User: What surface does the binder cover on this molybdenum-pterin-binding protein from Thermocrinis?
Target: MNTIKGTVVSVNSANGLCEVEVKTPLGSIYAVVLESPGEAEFVKQNKQVRCVFKETEVLLLREKVSQINLFEGTVRSLEKGRVLSTLVVDCKGQEIRVMLTSRQVDTLGLSQGKEVYMLLSPMHVVLEAEDE
Starting binder: SILDIPFTLQQLEDFRLPLKALRKTVYALAWKAEAILRENVRSGKPLSDEDRAYVQSFQKLNQEYNARFKKFLLMKISYDRHQ

Predicted structure:
């Protein structure tokens, strides 16, 4: 599981479906949340939030594509199992955990030090309030 | 087709609230499920029966959640079209 802190900078909502832009150290992360602006305190501009997303839902690419939620990084570490592999990708000082199949690792030619692009669907990002 | 049904706002809301609760449950389960899988990769040891059952339970609920999320998006598109 990945957690990245950020600030809500825009909200686009209709009928209980909101697209939220969160400014983070990675850049802007777009998330589709199920809360409406009146329902959740953190679905408001300038609120502090955590962006939460699963390790298995981060895609890695070797080349840039024209998409939102695309972040350039470097493979910091790789542990390769028989079926699954776990990676840590460094993006602007943030460590992002990624879980791929070992076939995906081989197909992409991934190893420590390789440059990659991380792609994350806005539908796979959950926002949590940064409450104390 | 879901896109042919003129859903009401109440029908959207009645679908959205359980979906939001299911999303919260799935993401809470994902924390431990991913930790289990990460340790399996690190150690190379087979999953225990308990850990395997936990991961399988998470995968089942995650598949259900993804299907319901897709359905909600289609319901929302249909609602907007019939306004």

Advisor: Its two helices lie across strands, loops and a short helical stretch, where hydrophobic side chains mingle with charged ones. All structures and binding outcomes here come from computed models of the interface, not from measurement. Each trial is compared with the parent sequence, the best design so far.

User: What happens with R16Y and E34S in the binder's first helix?

Advisor: R16 forms a salt bridge with target E39 and a hydrogen bond to the backbone of target L34, while binder E34 bonds to the backbone of target M1 and E55. The pair is predicted to bind worse. No reliable pose emerges, so lost polar anchors are only a possible explanation.

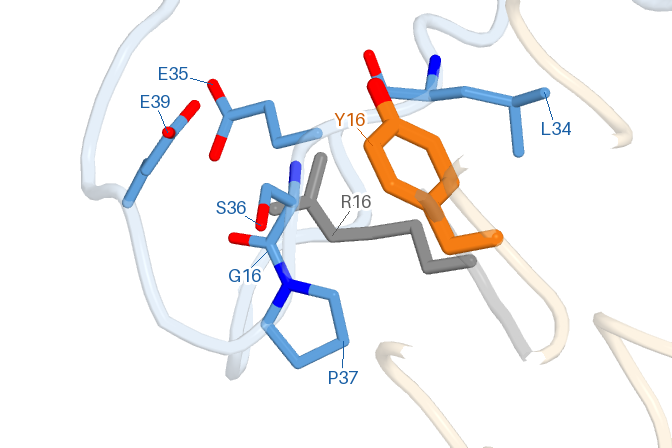
R16Y near target G16, L34 and E39, with the old side chain gray, the new one orange and target residues blue. Dashes in these pictures mark polar contacts in a single prediction; the text follows the consensus of the predictions, so the two can differ.

User: And A30Y with Y79F?

Advisor: A30, in the first helix, rests against target K54; Y79, in the second, grazes target N15. This design is predicted to bind far worse. Its placement is uncertain, though a large ring may not fit where alanine sits.

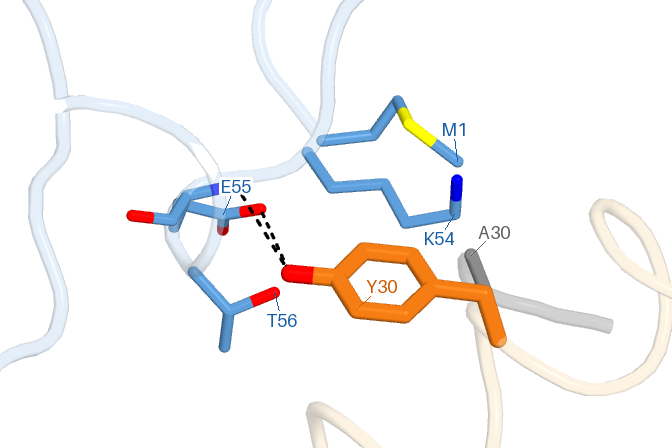
A30Y beside target M1, K54, E55 and T56.

User: How about L9Q and E34R?

Advisor: L9, early in the first helix, touches target N15, and E34 holds the backbone of target M1 and E55. Much worse binding is predicted. Without a dependable pose, contacts cannot explain why.

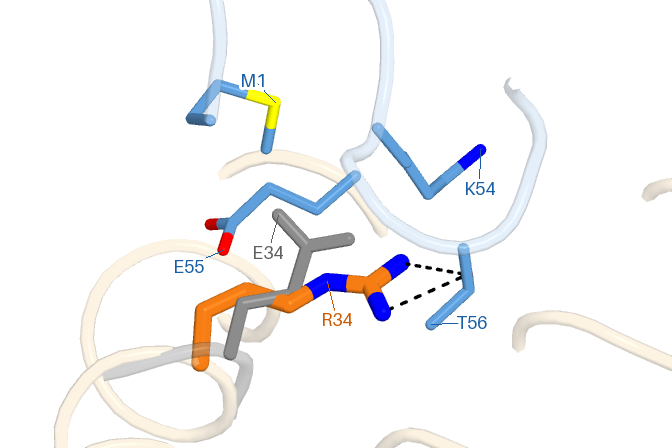
E34R with target M1, K54, E55 and T56.

User: What does R16T do alone?

Advisor: It replaces the arginine that touches target G16 and bonds to target L34 and E39. The variant is predicted to bind worse. Threonine merely leans on target L34, suggesting that arginine's reach and charge matter.

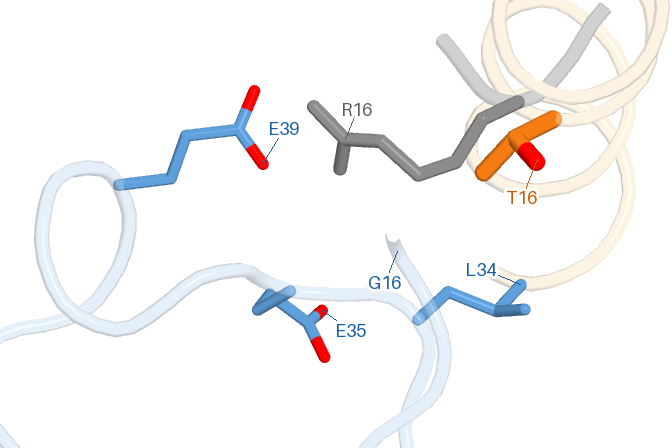
R16T near target G16, L34, E35 and E39.

User: And K76I in the second helix?

Advisor: K76 lies against target A14, N15 and L17. With isoleucine, the design is predicted to bind better, and becomes the parent sequence. I76 touches only target L17, and a compact hydrophobic side chain probably suits that leucine better than a charged one.

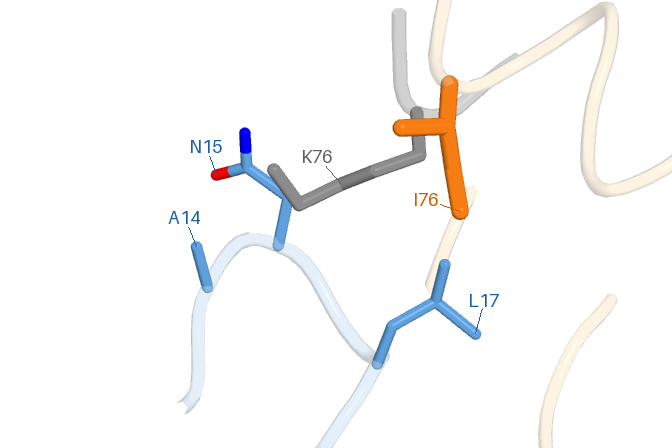
K76I beside target A14, N15 and L17.

User: What about R38H with I76M?

Advisor: R38, in the first helix, pairs with target E55 and touches target T86 and the like-charged R97; I76 meets target L17. Predicted binding is far worse. H38 hydrogen-bonds to target E55 and R97, and M76 touches target N15 and L17. The missing salt bridge could outweigh these gains, but neither change is isolated.

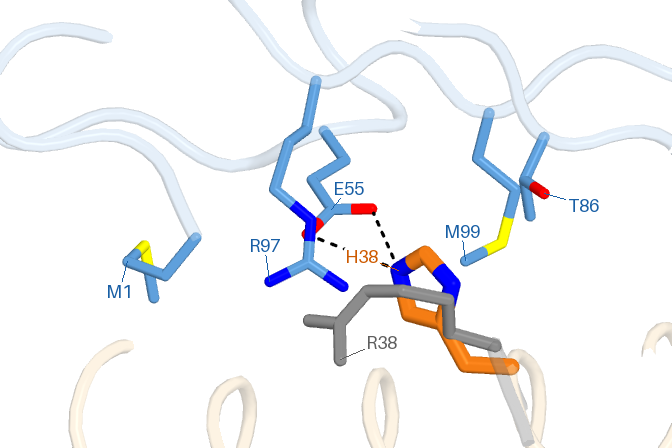
R38H among target E55, T86, R97 and M99.

User: How do K20M and E34G fare?

Advisor: K20, in the first helix, lies along target L34 and E35 and forms a salt bridge with target E39. E34 has its backbone bonds to target M1 and E55. Together the changes are predicted to bind worse. Methionine keeps the packing on target L34 and E35 without the bridge, and glycine scarcely reaches the target. Either loss could matter, as could glycine's tendency to loosen helices.

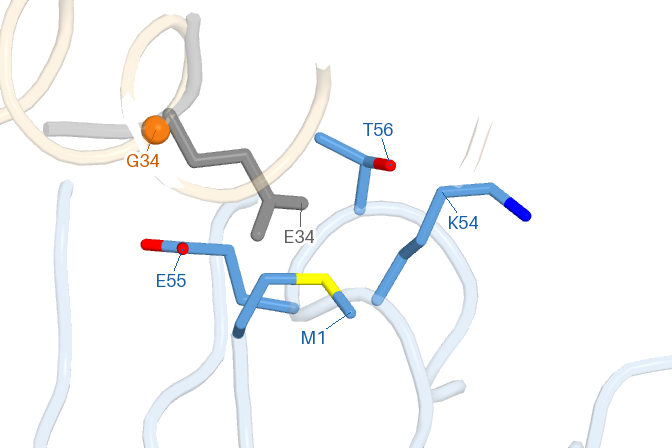
E34G near target M1, K54, E55 and T56.

User: And Y27I with E34K?

Advisor: Y27, midway along the first helix, touches target V126 and hydrogen-bonds to target K54 and the H124 backbone. E34 holds target backbone despite sitting near negative target E55. The prediction is worse binding. I27 touches target M1 and V126, and K34 bonds to target T56, but the original hydrogen bonds vanish. They may be worth more than relief from charge repulsion.

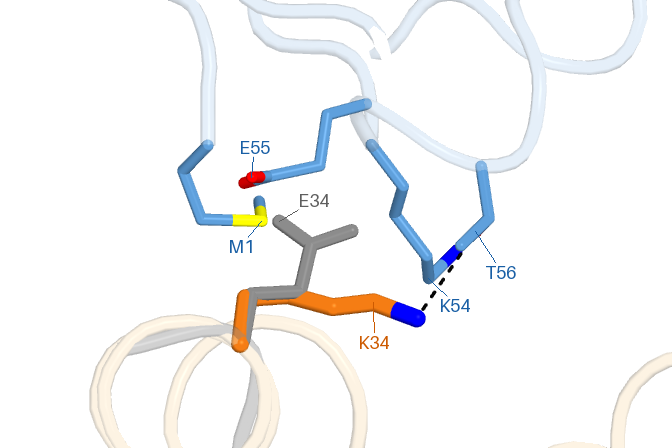
E34K alongside target M1, K54, E55 and T56.

User: What does F72Q do?

Advisor: F72, in the second helix, covers target G16, L17 and L34. This change is predicted to bind worse. Glutamine finds no lasting contact, and binder R23 loses its bonds to the backbone of target V32 and M123. The ring probably fills a hydrophobic patch that glutamine cannot.

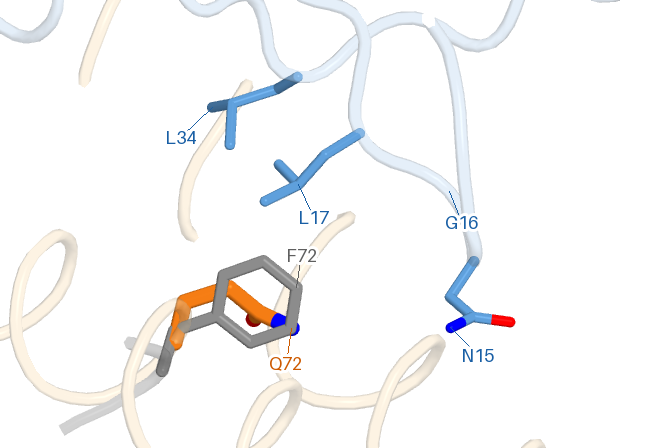
F72Q facing target N15, G16, L17 and L34.

User: What about Q59A and N62D?

Advisor: Both are in the second helix, where Q59 has no consistent target contact and N62 just brushes target K54. The pair is predicted to bind better and is carried forward. D62 forms a salt bridge with target K54, while binder F58 loses its packing there and A59 stays out of contact. Charge pairing is the likely benefit, although alanine could help by favoring the helix.

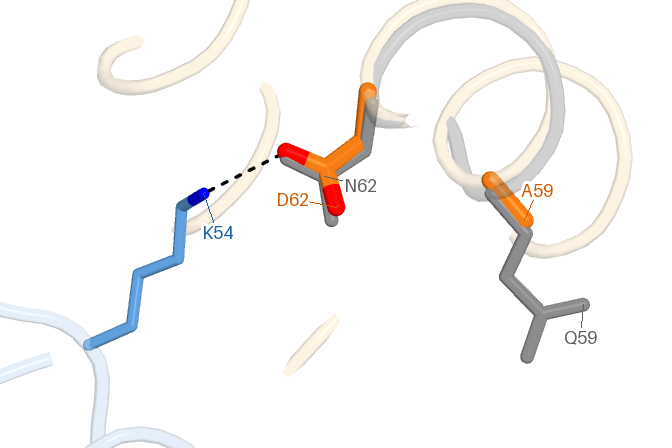
N62D and Q59A, with target K54.

User: And F58Y with R68M, in the same helix?

Advisor: F58 now only grazes target K54, and R68 makes no stable contact. Better binding is predicted, so both changes join the parent sequence. The hydroxyl of Y58 hydrogen-bonds to target K54, and binder E34 gains a bond to the backbone of target T56. These bonds plausibly help, though M68, still off the target, may contribute indirectly.

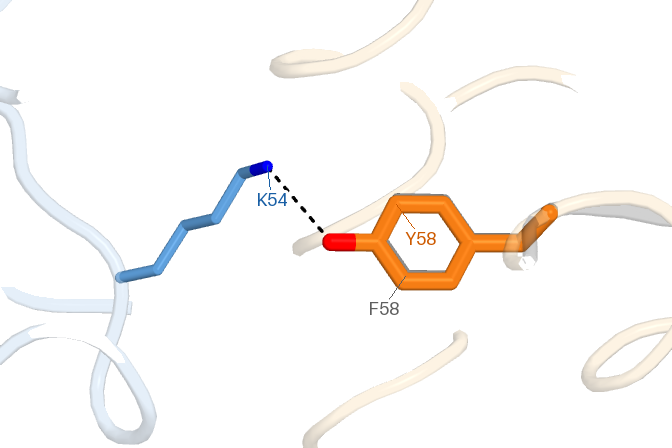
F58Y next to target K54.

User: How does F72M fare?

Advisor: It replaces the ring spanning target G16, L17 and L34. The design is predicted to bind worse. Methionine touches only target G16. Like glutamine, it misses both leucines, so the ring's breadth seems to matter as well as its hydrophobicity.

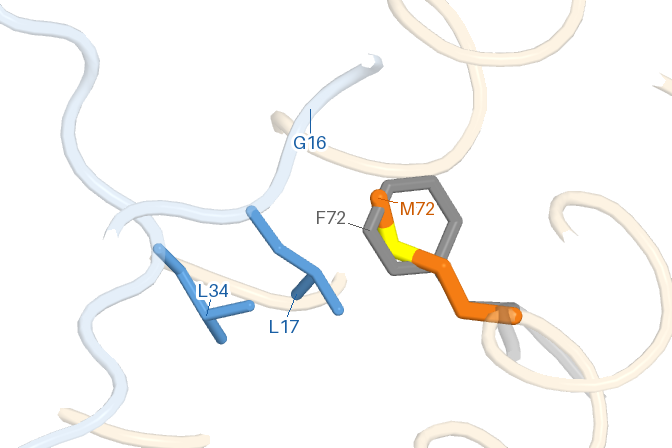
F72M near target G16, L17 and L34.

User: What about K20A and Y58F?

Advisor: K20 packs along target L34 and E35 and pairs with target E39, while Y58 bonds to target K54. This combination is predicted to bind worse. A20 retains only target L34, F58 has no persistent contact, and binder E34 loses its bond to target T56. Polar links disappear at both sites, so either could be responsible.

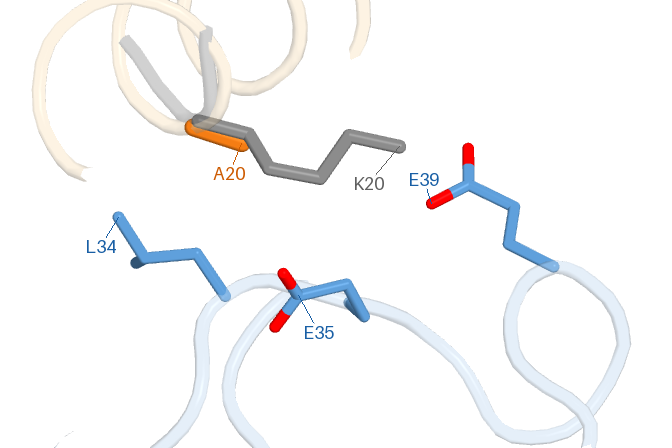
K20A with target L34, E35 and E39.

User: And K20V with D62W?

Advisor: K20 and D62 form salt bridges with target E39 and K54, respectively. The variant is predicted to bind much worse. Valine still touches target L34 and E35, and tryptophan lies against target K54, but packing apparently cannot replace the charge pairs.

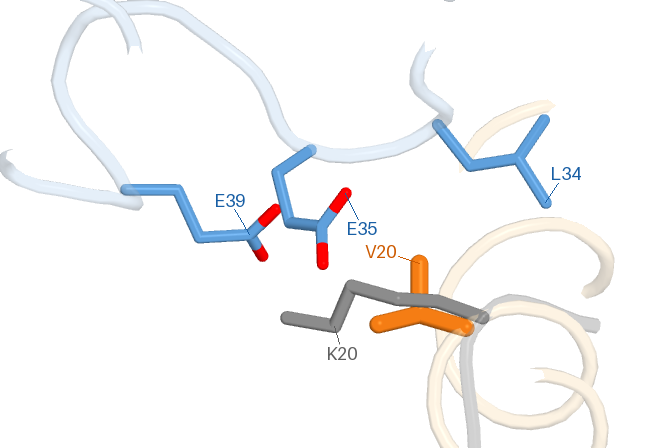
K20V beside target L34, E35 and E39.

User: What happens with F69Q and I76F?

Advisor: In the second helix, F69 touches target L34 and M123, and I76 touches target L17. Binding is predicted to be far worse. Q69 keeps only target M123, F76 spreads over target A14, N15 and L17, and binder D80 loses a hydrogen bond to target N15. Uncovering target L34 or crowding the N15 loop could explain it.

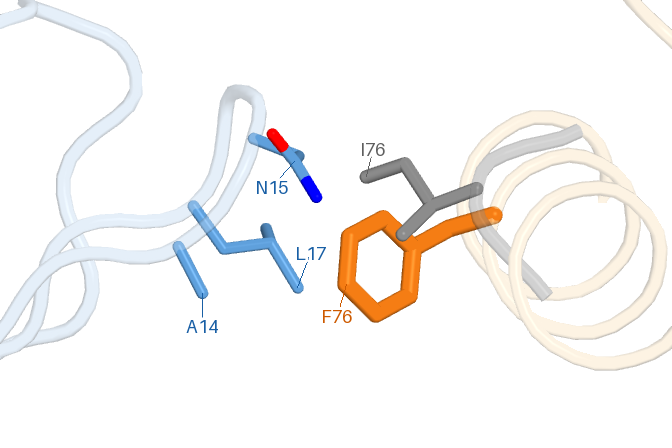
I76F against target A14, N15 and L17.

User: How about L19F and R23M in the first helix?

Advisor: Both residues touch target L34, and R23 also meets target V126 and hydrogen-bonds to the backbone of target V32, M123 and V125. The pair is predicted to bind far worse. F19 barely reaches target L34, M23 keeps only target V126, and binder R16 and K20 also lose contacts with target L34. Methionine cannot reproduce arginine's bonds, a likely cost, though the bulkier F19 may also shift the helix.

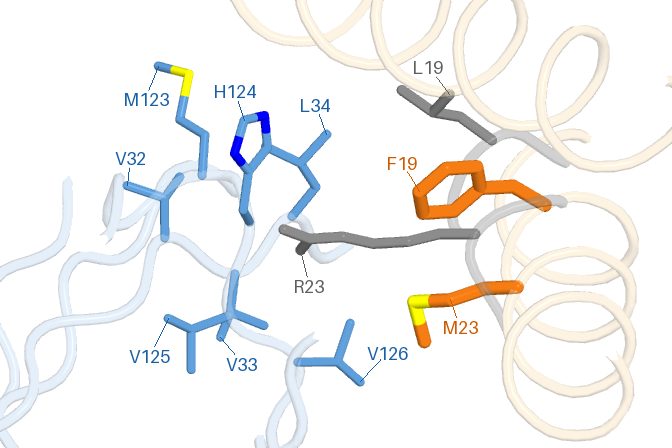
R23M and L19F near target V32, L34, M123, V125 and V126.

User: Which design is best overall?

Advisor: The one carrying F58Y, Q59A, N62D, R68M and K76I, which is predicted to bind far better than the start.
Final binder: SILDIPFTLQQLEDFRLPLKALRKTVYALAWKAEAILRENVRSGKPLSDEDRAYVQSYAKLDQEYNAMFKKFLLMIISYDRHQ

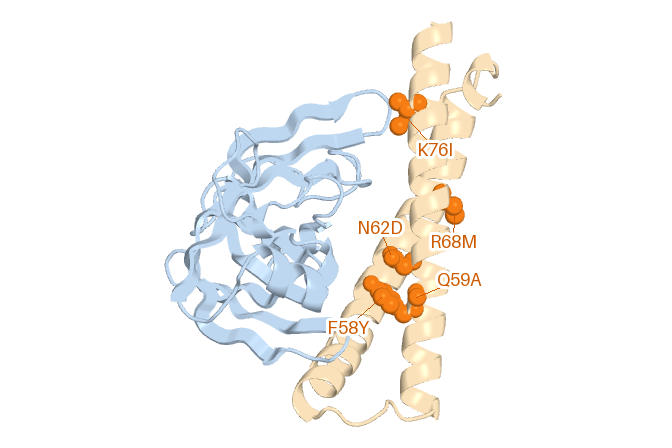
The final complex, with the target pale blue, the binder pale orange and side chains that differ from the start as orange spheres.

User: What does this target want from a binder?

Advisor: The predictions favor hydrophobic cover for target L17 and L34, supplied by binder L19, F69, the ring of F72 and a compact I76. Around that patch, they favor long positive side chains: binder R16 and K20 for target E39, and R23 for the target backbone.

Target K54 appears to suit a negative binder D62 and the hydroxyl of Y58, with Y27 and a small A30 alongside. Nearby, binder E34 holds the backbone of target M1, E55 and T56, and R38 pairs with target E55.

The models argue against trading salt bridges or backbone hydrogen bonds for packing alone, and against replacing the ring at binder position 72 with a flexible chain. Bulky rings at binder positions 19, 30, 62 and 76 also look unfavorable. Only positions 16, 72 and 76 are changed alone, so advice on the others is more tentative.